A nanobody against a Thermoprotei CRM domain-containing protein

Target, a CRM domain-containing protein from Thermoprotei: MSKKLKELKKYCQQRKPDVRIGKAGISEGILKEIDRRLEEQGIVKVKILKAAFNVEKKDRFQIAKEVAEKLGAVLVEVRGKTFTVYREKRARRKNLKPVRE

Starting nanobody, numbered sequentially along the chain: EVQLVESGGGVVQPGGSLRLSCAASGFAVSENTMYWYRQAAGIERELIASISSLGRIYYVDSVKGRFTISRDNSENTMYLQMNSLRAEDTGLYYCTAQLLVGSTPDTRIYANYWGQGTLVTVSS

The predicted pose of the binder on its target:
């Protein structure tokens, strides 16, 4: 595991969830929000609210795995009713310069 | 004990094909989520394809239709078939595995293991 990921895991374990999954369950809207935050910060802590369990009829491990798979993200940890996903930013041609000649 | 060994990289012309292999030891490819990443010069590594333990497959848009991820459980090996290669596909290709490394009734902890990478160069 890279040193960056280990440091990010420690940081995320000590903070409040970034996103909450509620009564809409694993909706297109919540997936787009998690995707956006993954692009911005690389790692996202998600809380699963009681209503989400009722609507999805899935346990916390199933919900976490489904979200990670749908977003092409790495599931880092499932702890209590939270889980953490990680994704390196999608490639950009940002620092590639045209080669002279 | 856990090892991932990529092979199959090389130099190829645009439009050509390569097949990358990721031989795994210390765990079963069939039971874990496996990934292909690539890293071009000057940019961060990007996830390009994955295959879950249940066989669900993802591709990023830039490779969809051109690359095919697969696995051979009897050889404990994952593959990436790369067709219609372009100059922008040049880079160092890594396989990774996500393994469950800690489990309690309340918590599951996963770790990603990485190979050393195999270089793909697409040049005219």
């Amino acid at each position: 595991m890279s040193k960056k990921l280990k440091e990010l895991k420690k940081y995320c374990q000590q903070r409040k969830p970034d996103v909450r999954i509620g009564k809409a369950g694993i909706s297109e809207g919540i997936l787009k929000e998690i995707d956006r935050r993954l692009e911005e910060q690389g790692i996202v802590k998600v809380k699963i609210l009681k209503a989400a369990f009722n609507v999805e009829k899935k346990d916390r491990f199933q919900i976490a795995k489904e979200v990670a798979e749908k977003l092409g993200a790495v599931l880092v940890e499932v702890r209590g009713k939270t889980f953490t996903v990680y994704r390196e930013k999608r490639a950009r041609r940002k620092n590639l310069k045209p080669v002279r000649e | 004990e856990v090892q991932l060994v990529e092979s199959g990289g090389g130099v190829v012309q645009p439009g050509g094909s390569l097949r990358l292999s990721c031989a795994a030891s210390g765990f079963a490819v069939s039971e874990n989520t496996m990934y292909w990443y690539r890293q071009a010069a000057g940019i961060e590594r990007e996830l390009i394809a994955s295959i879950s333990s249940l066989g669900r497959i993802y591709y990023v848009d830039s490779v969809k239709g051109r690359f095919t991820i697969s696995r051979d459980n009897s050889e404990n090996t994952m593959y990436l078939q790369m067709n219609s290669l372009r100059a922008e596909d040049t880079g160092l290709y890594y396989c990774t595995a996500q393994l469950l490394v800690g489990s309690t009734p309340d918590t599951r902890i996963y770790a990603n293991y990485w190979g050393q990478g195999t270089l793909v160069t697409v040049s005219s």

All structures and outcomes here are computed predictions, with no experiment behind them.

Round 1 makes the binder edits Q98V, R108M, I109R and N112M, all in CDR3. Q98 hydrogen-bonds to the backbone of target L75, and R108 lies against target F61 while pairing backbones with V78. I109 grazes target K9, V76 and E77, and N112 rests on target V74. The variant scores below the start, which remains the parent sequence. It has no reliable modelled placement, and the cause cannot be assigned to one edit.

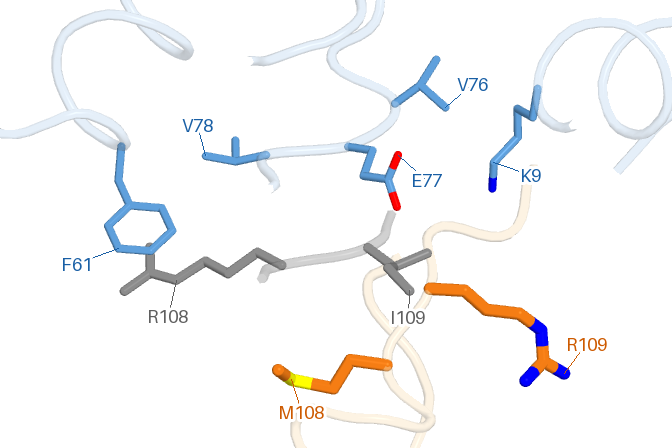
R108M and I109R overlaid on the parent's pose near target K9, F61 and V76 to V78, with old side chains gray, new ones orange and target residues blue. These views use one predicted model apiece and draw its polar contacts as dashes; only those that persist from model to model count as bonds in the text.

Round 2 tries R108I alone, replacing the arginine that lies on target F61. The result is a predicted loss, with no dependable pose. The backbone bond to target V78 needs no particular side chain, so the shorter, branched isoleucine may simply cover F61 less well.

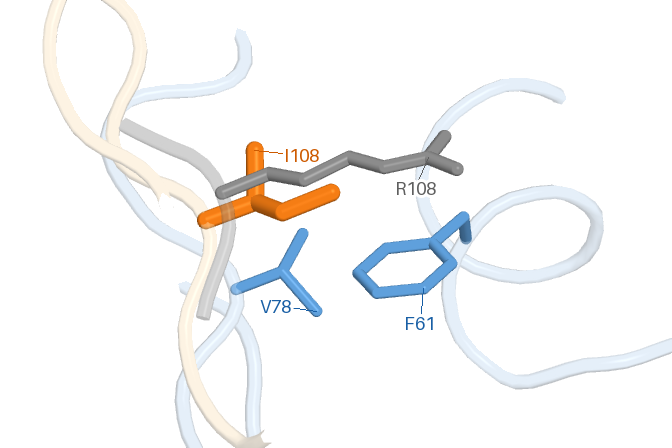
R108I beside target F61 and V78.

Round 3 makes R108A at the same contact with target F61 and V78. It ranks worse, and its placement is again uncertain. Alanine removes most of the side chain, which supports the idea that arginine's long reach across the aromatic ring matters.

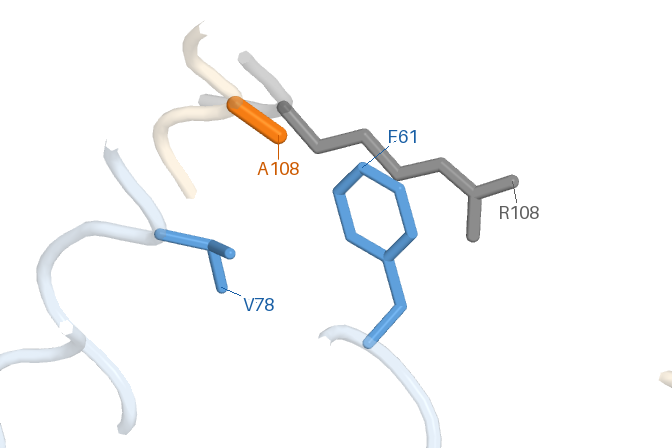
R108A with target F61 and V78.

Round 4 pairs R56Y in CDR2 with N112L. R56 only brushes target E69, while N112 sits on target V74. The pair scores above the start and becomes the parent sequence. Y56 lies against E69 and K70 on a target helix, and L112 keeps the V74 contact. Binder T33 and S52 gain hydrogen bonds to E69, and binder L47 moves from target G72 to R87. A ring against the helix and a nonpolar partner for valine are both plausible benefits, though neither is tested alone.

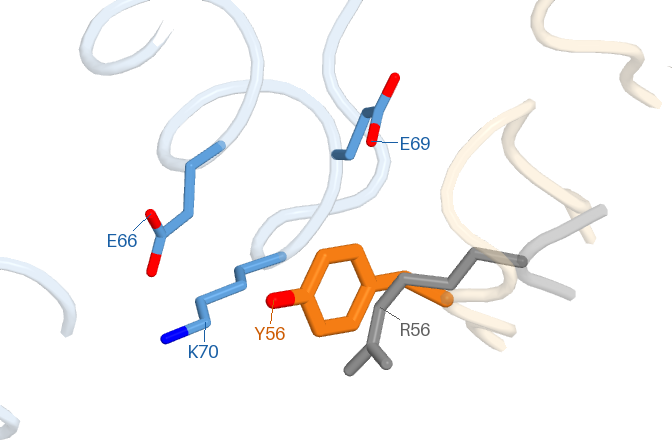
R56Y near target E66, E69 and K70.

Round 5 combines S52T, S53D, L54I and Q98G. S52 and S53 hydrogen-bond to target E69 and K65 respectively, L54 leans on E69, and Q98 contacts target V74 and L75. The predicted loss is large, and no trustworthy pose emerges. An added acid near E69 and the removal of the amide that bonds to L75 are among the possible causes.

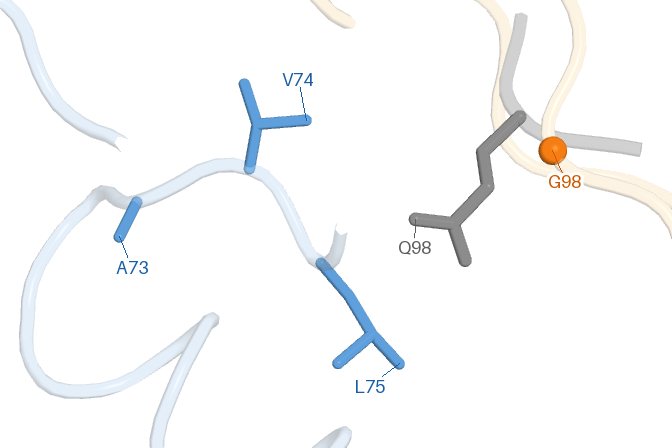
Q98G beside target A73, V74 and L75.

Round 6 makes the single edit L54S, where leucine presses against target E69. The variant ranks far better and is carried forward. S54 hydrogen-bonds to E69, while binder T33 gives up its own bond there. Framework residues I43 and L47 pick up contacts with target R92 and G72. A small hydroxyl probably suits the charged carboxylate better than a hydrocarbon that shields it from water and offers no bond in return.

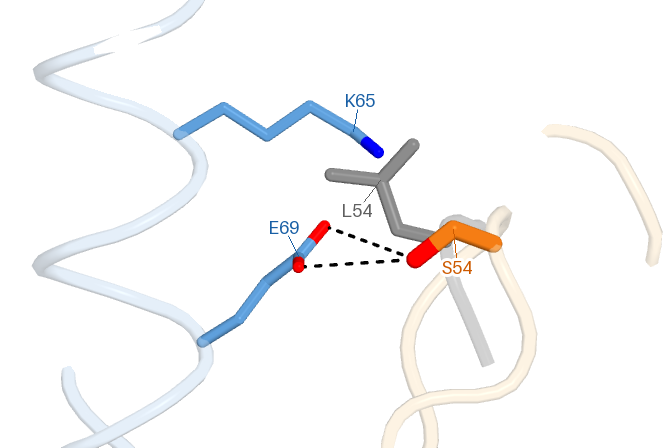
L54S with target K65 and E69.

Round 7 tries S52F, replacing another serine that hydrogen-bonds to target E69. It is inferior by the score. The ring lies across target A68, E69 and G72, but the hydrogen bond is gone and binder Y35 no longer rests on target A73. Bulk here seems to disturb the neighbouring fit.

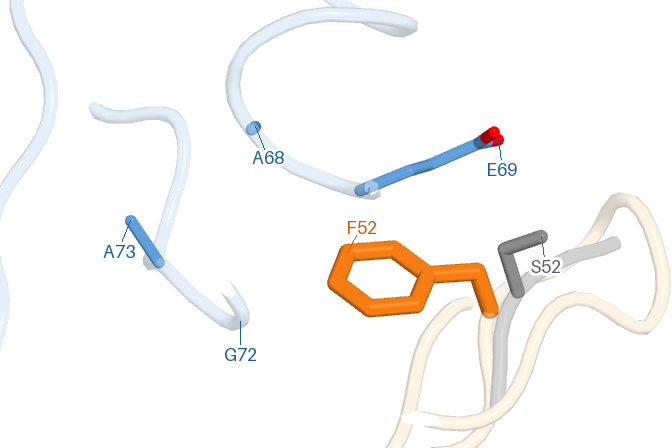
S52F among target A68, E69, G72 and A73.

Round 8 makes S52G, S53Q, Y58T and Q98N. S52 bonds to target E69 and S53 to target K65. Y58 covers target K70, L71 and G72, and Q98 meets target V74 and L75. The set is a predicted gain and becomes the parent sequence. Q53 keeps the K65 bond, lies along that lysine and bonds to E69 through its backbone, while N98 preserves the glutamine's contacts. G52 and T58 make only glancing contact, and binder Y56 and I43 leave target E69 and R92. A close approach of like charges, binder E44 and target E88, also disappears. The added contacts of Q53 may outweigh those lost, but the credit belongs to the set.

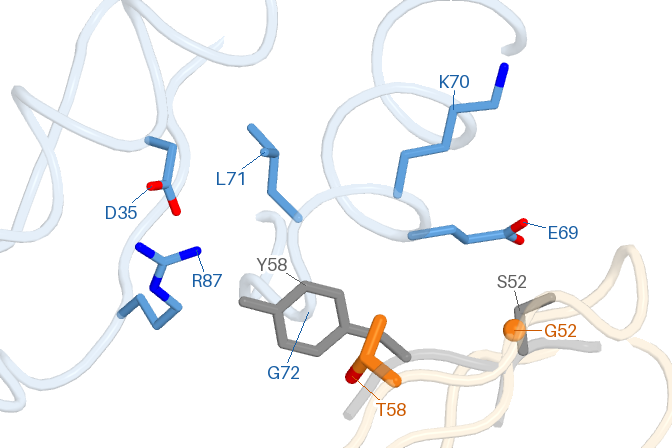
Y58T and S52G near target E69 to G72 and R87.

Round 9 tests S50T, at a CDR2 serine that just reaches target G72. It scores about level with the parent sequence, so serine stays. Threonine sits more closely against G72, but that contact apparently adds little.

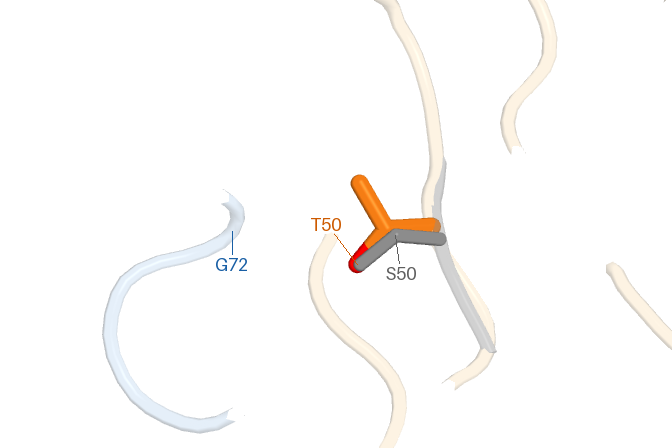
S50T next to target G72.

Round 10 makes N98M. The asparagine lies against target V74 and L75 and hydrogen-bonds to the L75 backbone. The variant ranks worse. Methionine touches both residues but lacks the bond, and new contacts from binder Y37 to target E88 and binder Y56 to target E69 do not compensate. Since glutamine and asparagine both make this bond, the amide is probably what counts.

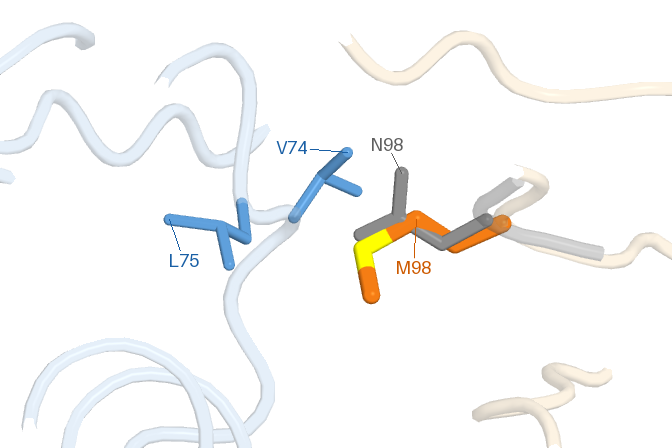
N98M against target V74 and L75.

Round 11 combines Q53S, T58Y, N98M and A111K. Q53 engages target K65 and E69, T58 skims target E69, K70 and G72, N98 bonds to target L75, and A111 grazes target M1. The combination scores below the parent sequence. S53 bonds to K65 and E69, Y58 covers target L71 and G72 and bonds to R90, and K111 finds no stable partner. M98 again lacks the bond to L75, which could account for the loss despite the extra contacts.

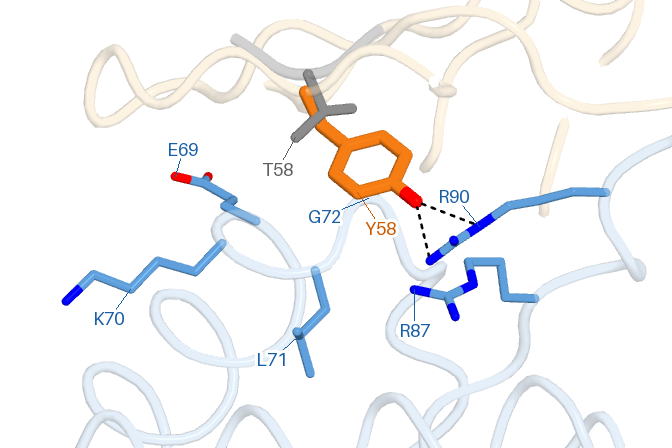
T58Y with target E69 to G72, R87 and R90.

Round 12 makes S54K, T58S, R108Y and L112M. S54 bonds to target E69, T58 lightly touches the same region, and R108 lies on target F61. L112 rests on target V74 and shares a backbone bond with M1. The variant is far inferior by the score. K54 bonds to E69 only through its backbone, S58 merely brushes target G72, M112 loses the M1 bond, and binder Q53 stops lying along target K65. Y108 retains the arginine's contacts. Losing the serine hydroxyl is a likely contributor, though the other edits may share the cost.

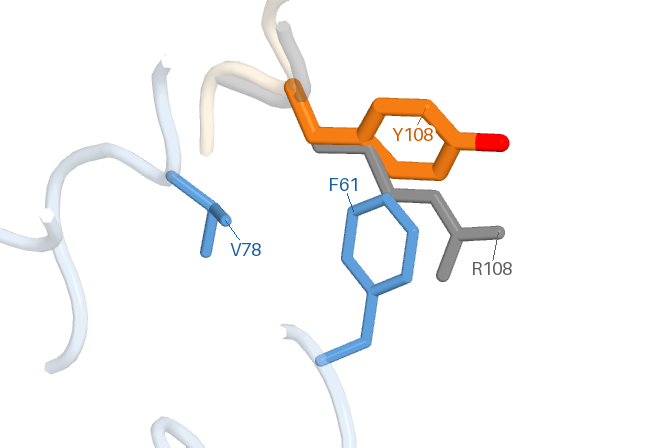
R108Y beside target F61 and V78.

Round 13 brings together Y35A, S54E, Y56D and L112Y. Y35, in CDR1, sits on target A73 and V74 and bonds to the A73 backbone. S54, Y56 and L112 meet target E69, K70 and V74 respectively. The outcome is a large predicted loss. The binder shifts on the target, A35 and E54 have no lasting contacts, and D56 sits near the like-charged E69. Y112 reaches target V74 and Y86 but loses the bond to M1. Charge repulsion and removal of the Y35 ring are both reasonable explanations.

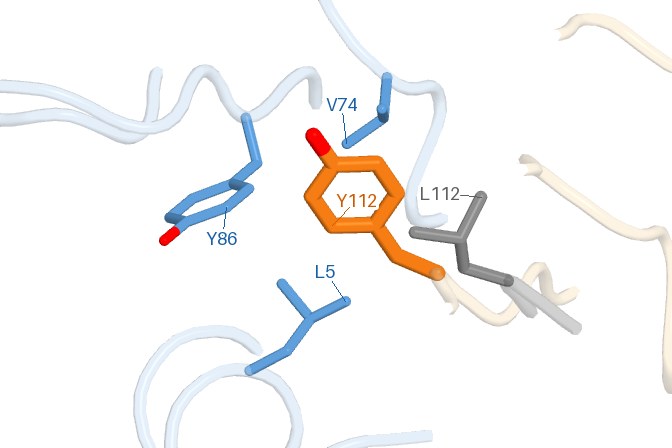
L112Y among target L5, V74 and Y86.

Round 14 tries Y35I, Y56E, P105W and Y110R. Y35 contacts target A73 and V74, Y56 leans on target K70, and the P105 backbone bonds to target R60. Y110 lies over target L75 and V76 and pairs backbones with V76. The variant ranks far worse and cannot be placed with confidence, so there are no new contacts to explain the result. It removes three interface tyrosines and puts a charge over a nonpolar patch, either of which could be costly.

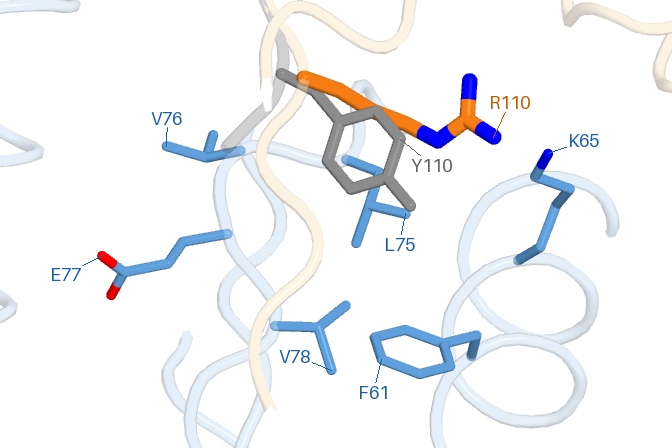
Y110R overlaid on the parent's pose near target F61, K65 and L75 to V78.

Round 15 makes N98M, D106N, R108M and Y110M. N98 bonds to target L75, and D106 forms a salt bridge with target R60 and bonds to the G80 backbone. R108 covers target F61, and Y110 covers target L75 and V76. The set scores far below the parent sequence. The backbone pairing survives, and M108 and M110 touch the same partners. However, N106 replaces the salt bridge with a hydrogen bond and drops the side-chain bond to G80, M98 lacks its L75 bond, and binder Q53 no longer lies along target K65. Backbone pairing appears insufficient without suitable side chains around it.

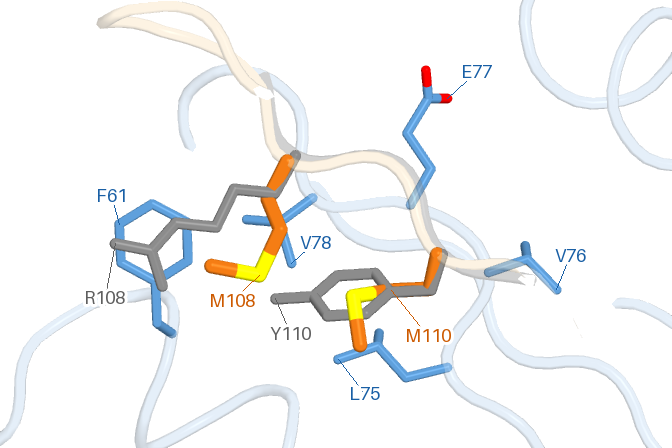
Y110M and R108M with target F61 and L75 to V78.

Round 16 combines Y35H, Y56W, Y110L and L112I. Y35 meets target A73 and V74, Y56 target K70, Y110 target L75 and V76, and L112 target M1 and V74. The predicted loss is large, with no reliable pose to show why. Each replacement is aromatic or hydrophobic, so exact shape or a tyrosine hydroxyl may matter at one or more of these sites.

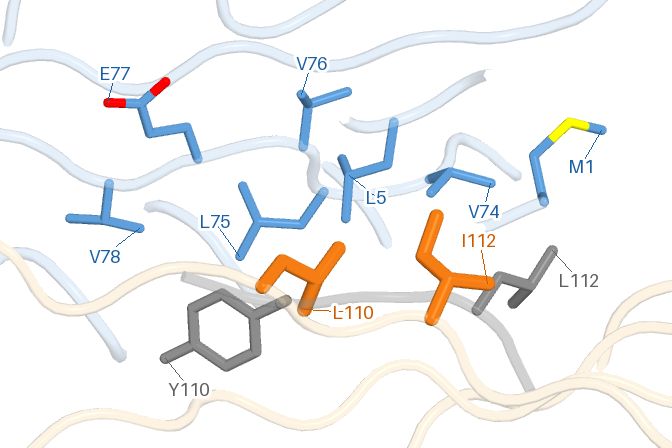
Y110L and L112I overlaid on the parent's pose near target M1, L5 and V74 to V78.

The best design is the one from round 8, which ranks far better than the start and has a confidently predicted interface. It carries S52G, S53Q, L54S, R56Y, Y58T, Q98N and N112L.

Its sequence: EVQLVESGGGVVQPGGSLRLSCAASGFAVSENTMYWYRQAAGIERELIASIGQSGYITYVDSVKGRFTISRDNSENTMYLQMNSLRAEDTGLYYCTANLLVGSTPDTRIYALYWGQGTLVTVSS

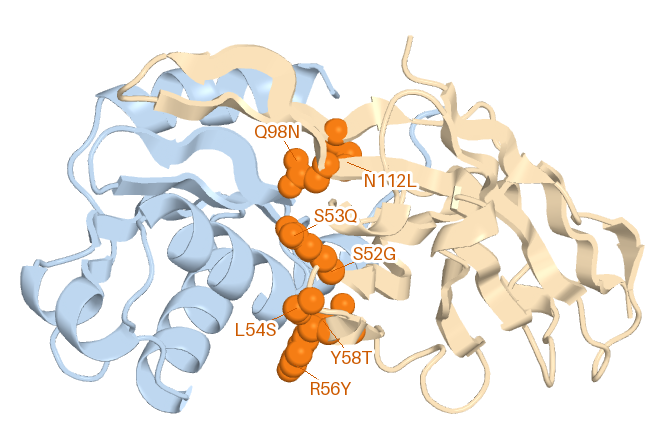
The whole final complex, with the target pale blue, the binder pale orange and side chains that differ from the start as orange spheres.

The predictions favor a binder whose CDR3 runs along the target strand from V74 to R79, with the backbones of binder Y110, R108 and D106 bonded to target V76, V78 and G80. They favor arginine at binder position 108 over target F61, and an amide at 98 to reach the target L75 backbone. The best model also has binder D106 paired with target R60, and binder Y35, Y110 and L112 covering the nonpolar stretch from target A73 to V76, though these positions are only changed alongside others.

At the target helix bearing K65, E69 and K70, the predictions favor polar partners from CDR2. The clearest case is a small hydrogen-bond donor at binder position 54 facing E69, accompanied in the best design by glutamine at 53 and tyrosine at 56. They disfavor a bulky ring at 52, methionine at 98, and isoleucine or alanine at 108. With less certainty, they also disfavor acidic side chains near target E69 and replacement of the binder tyrosines at 35 and 110.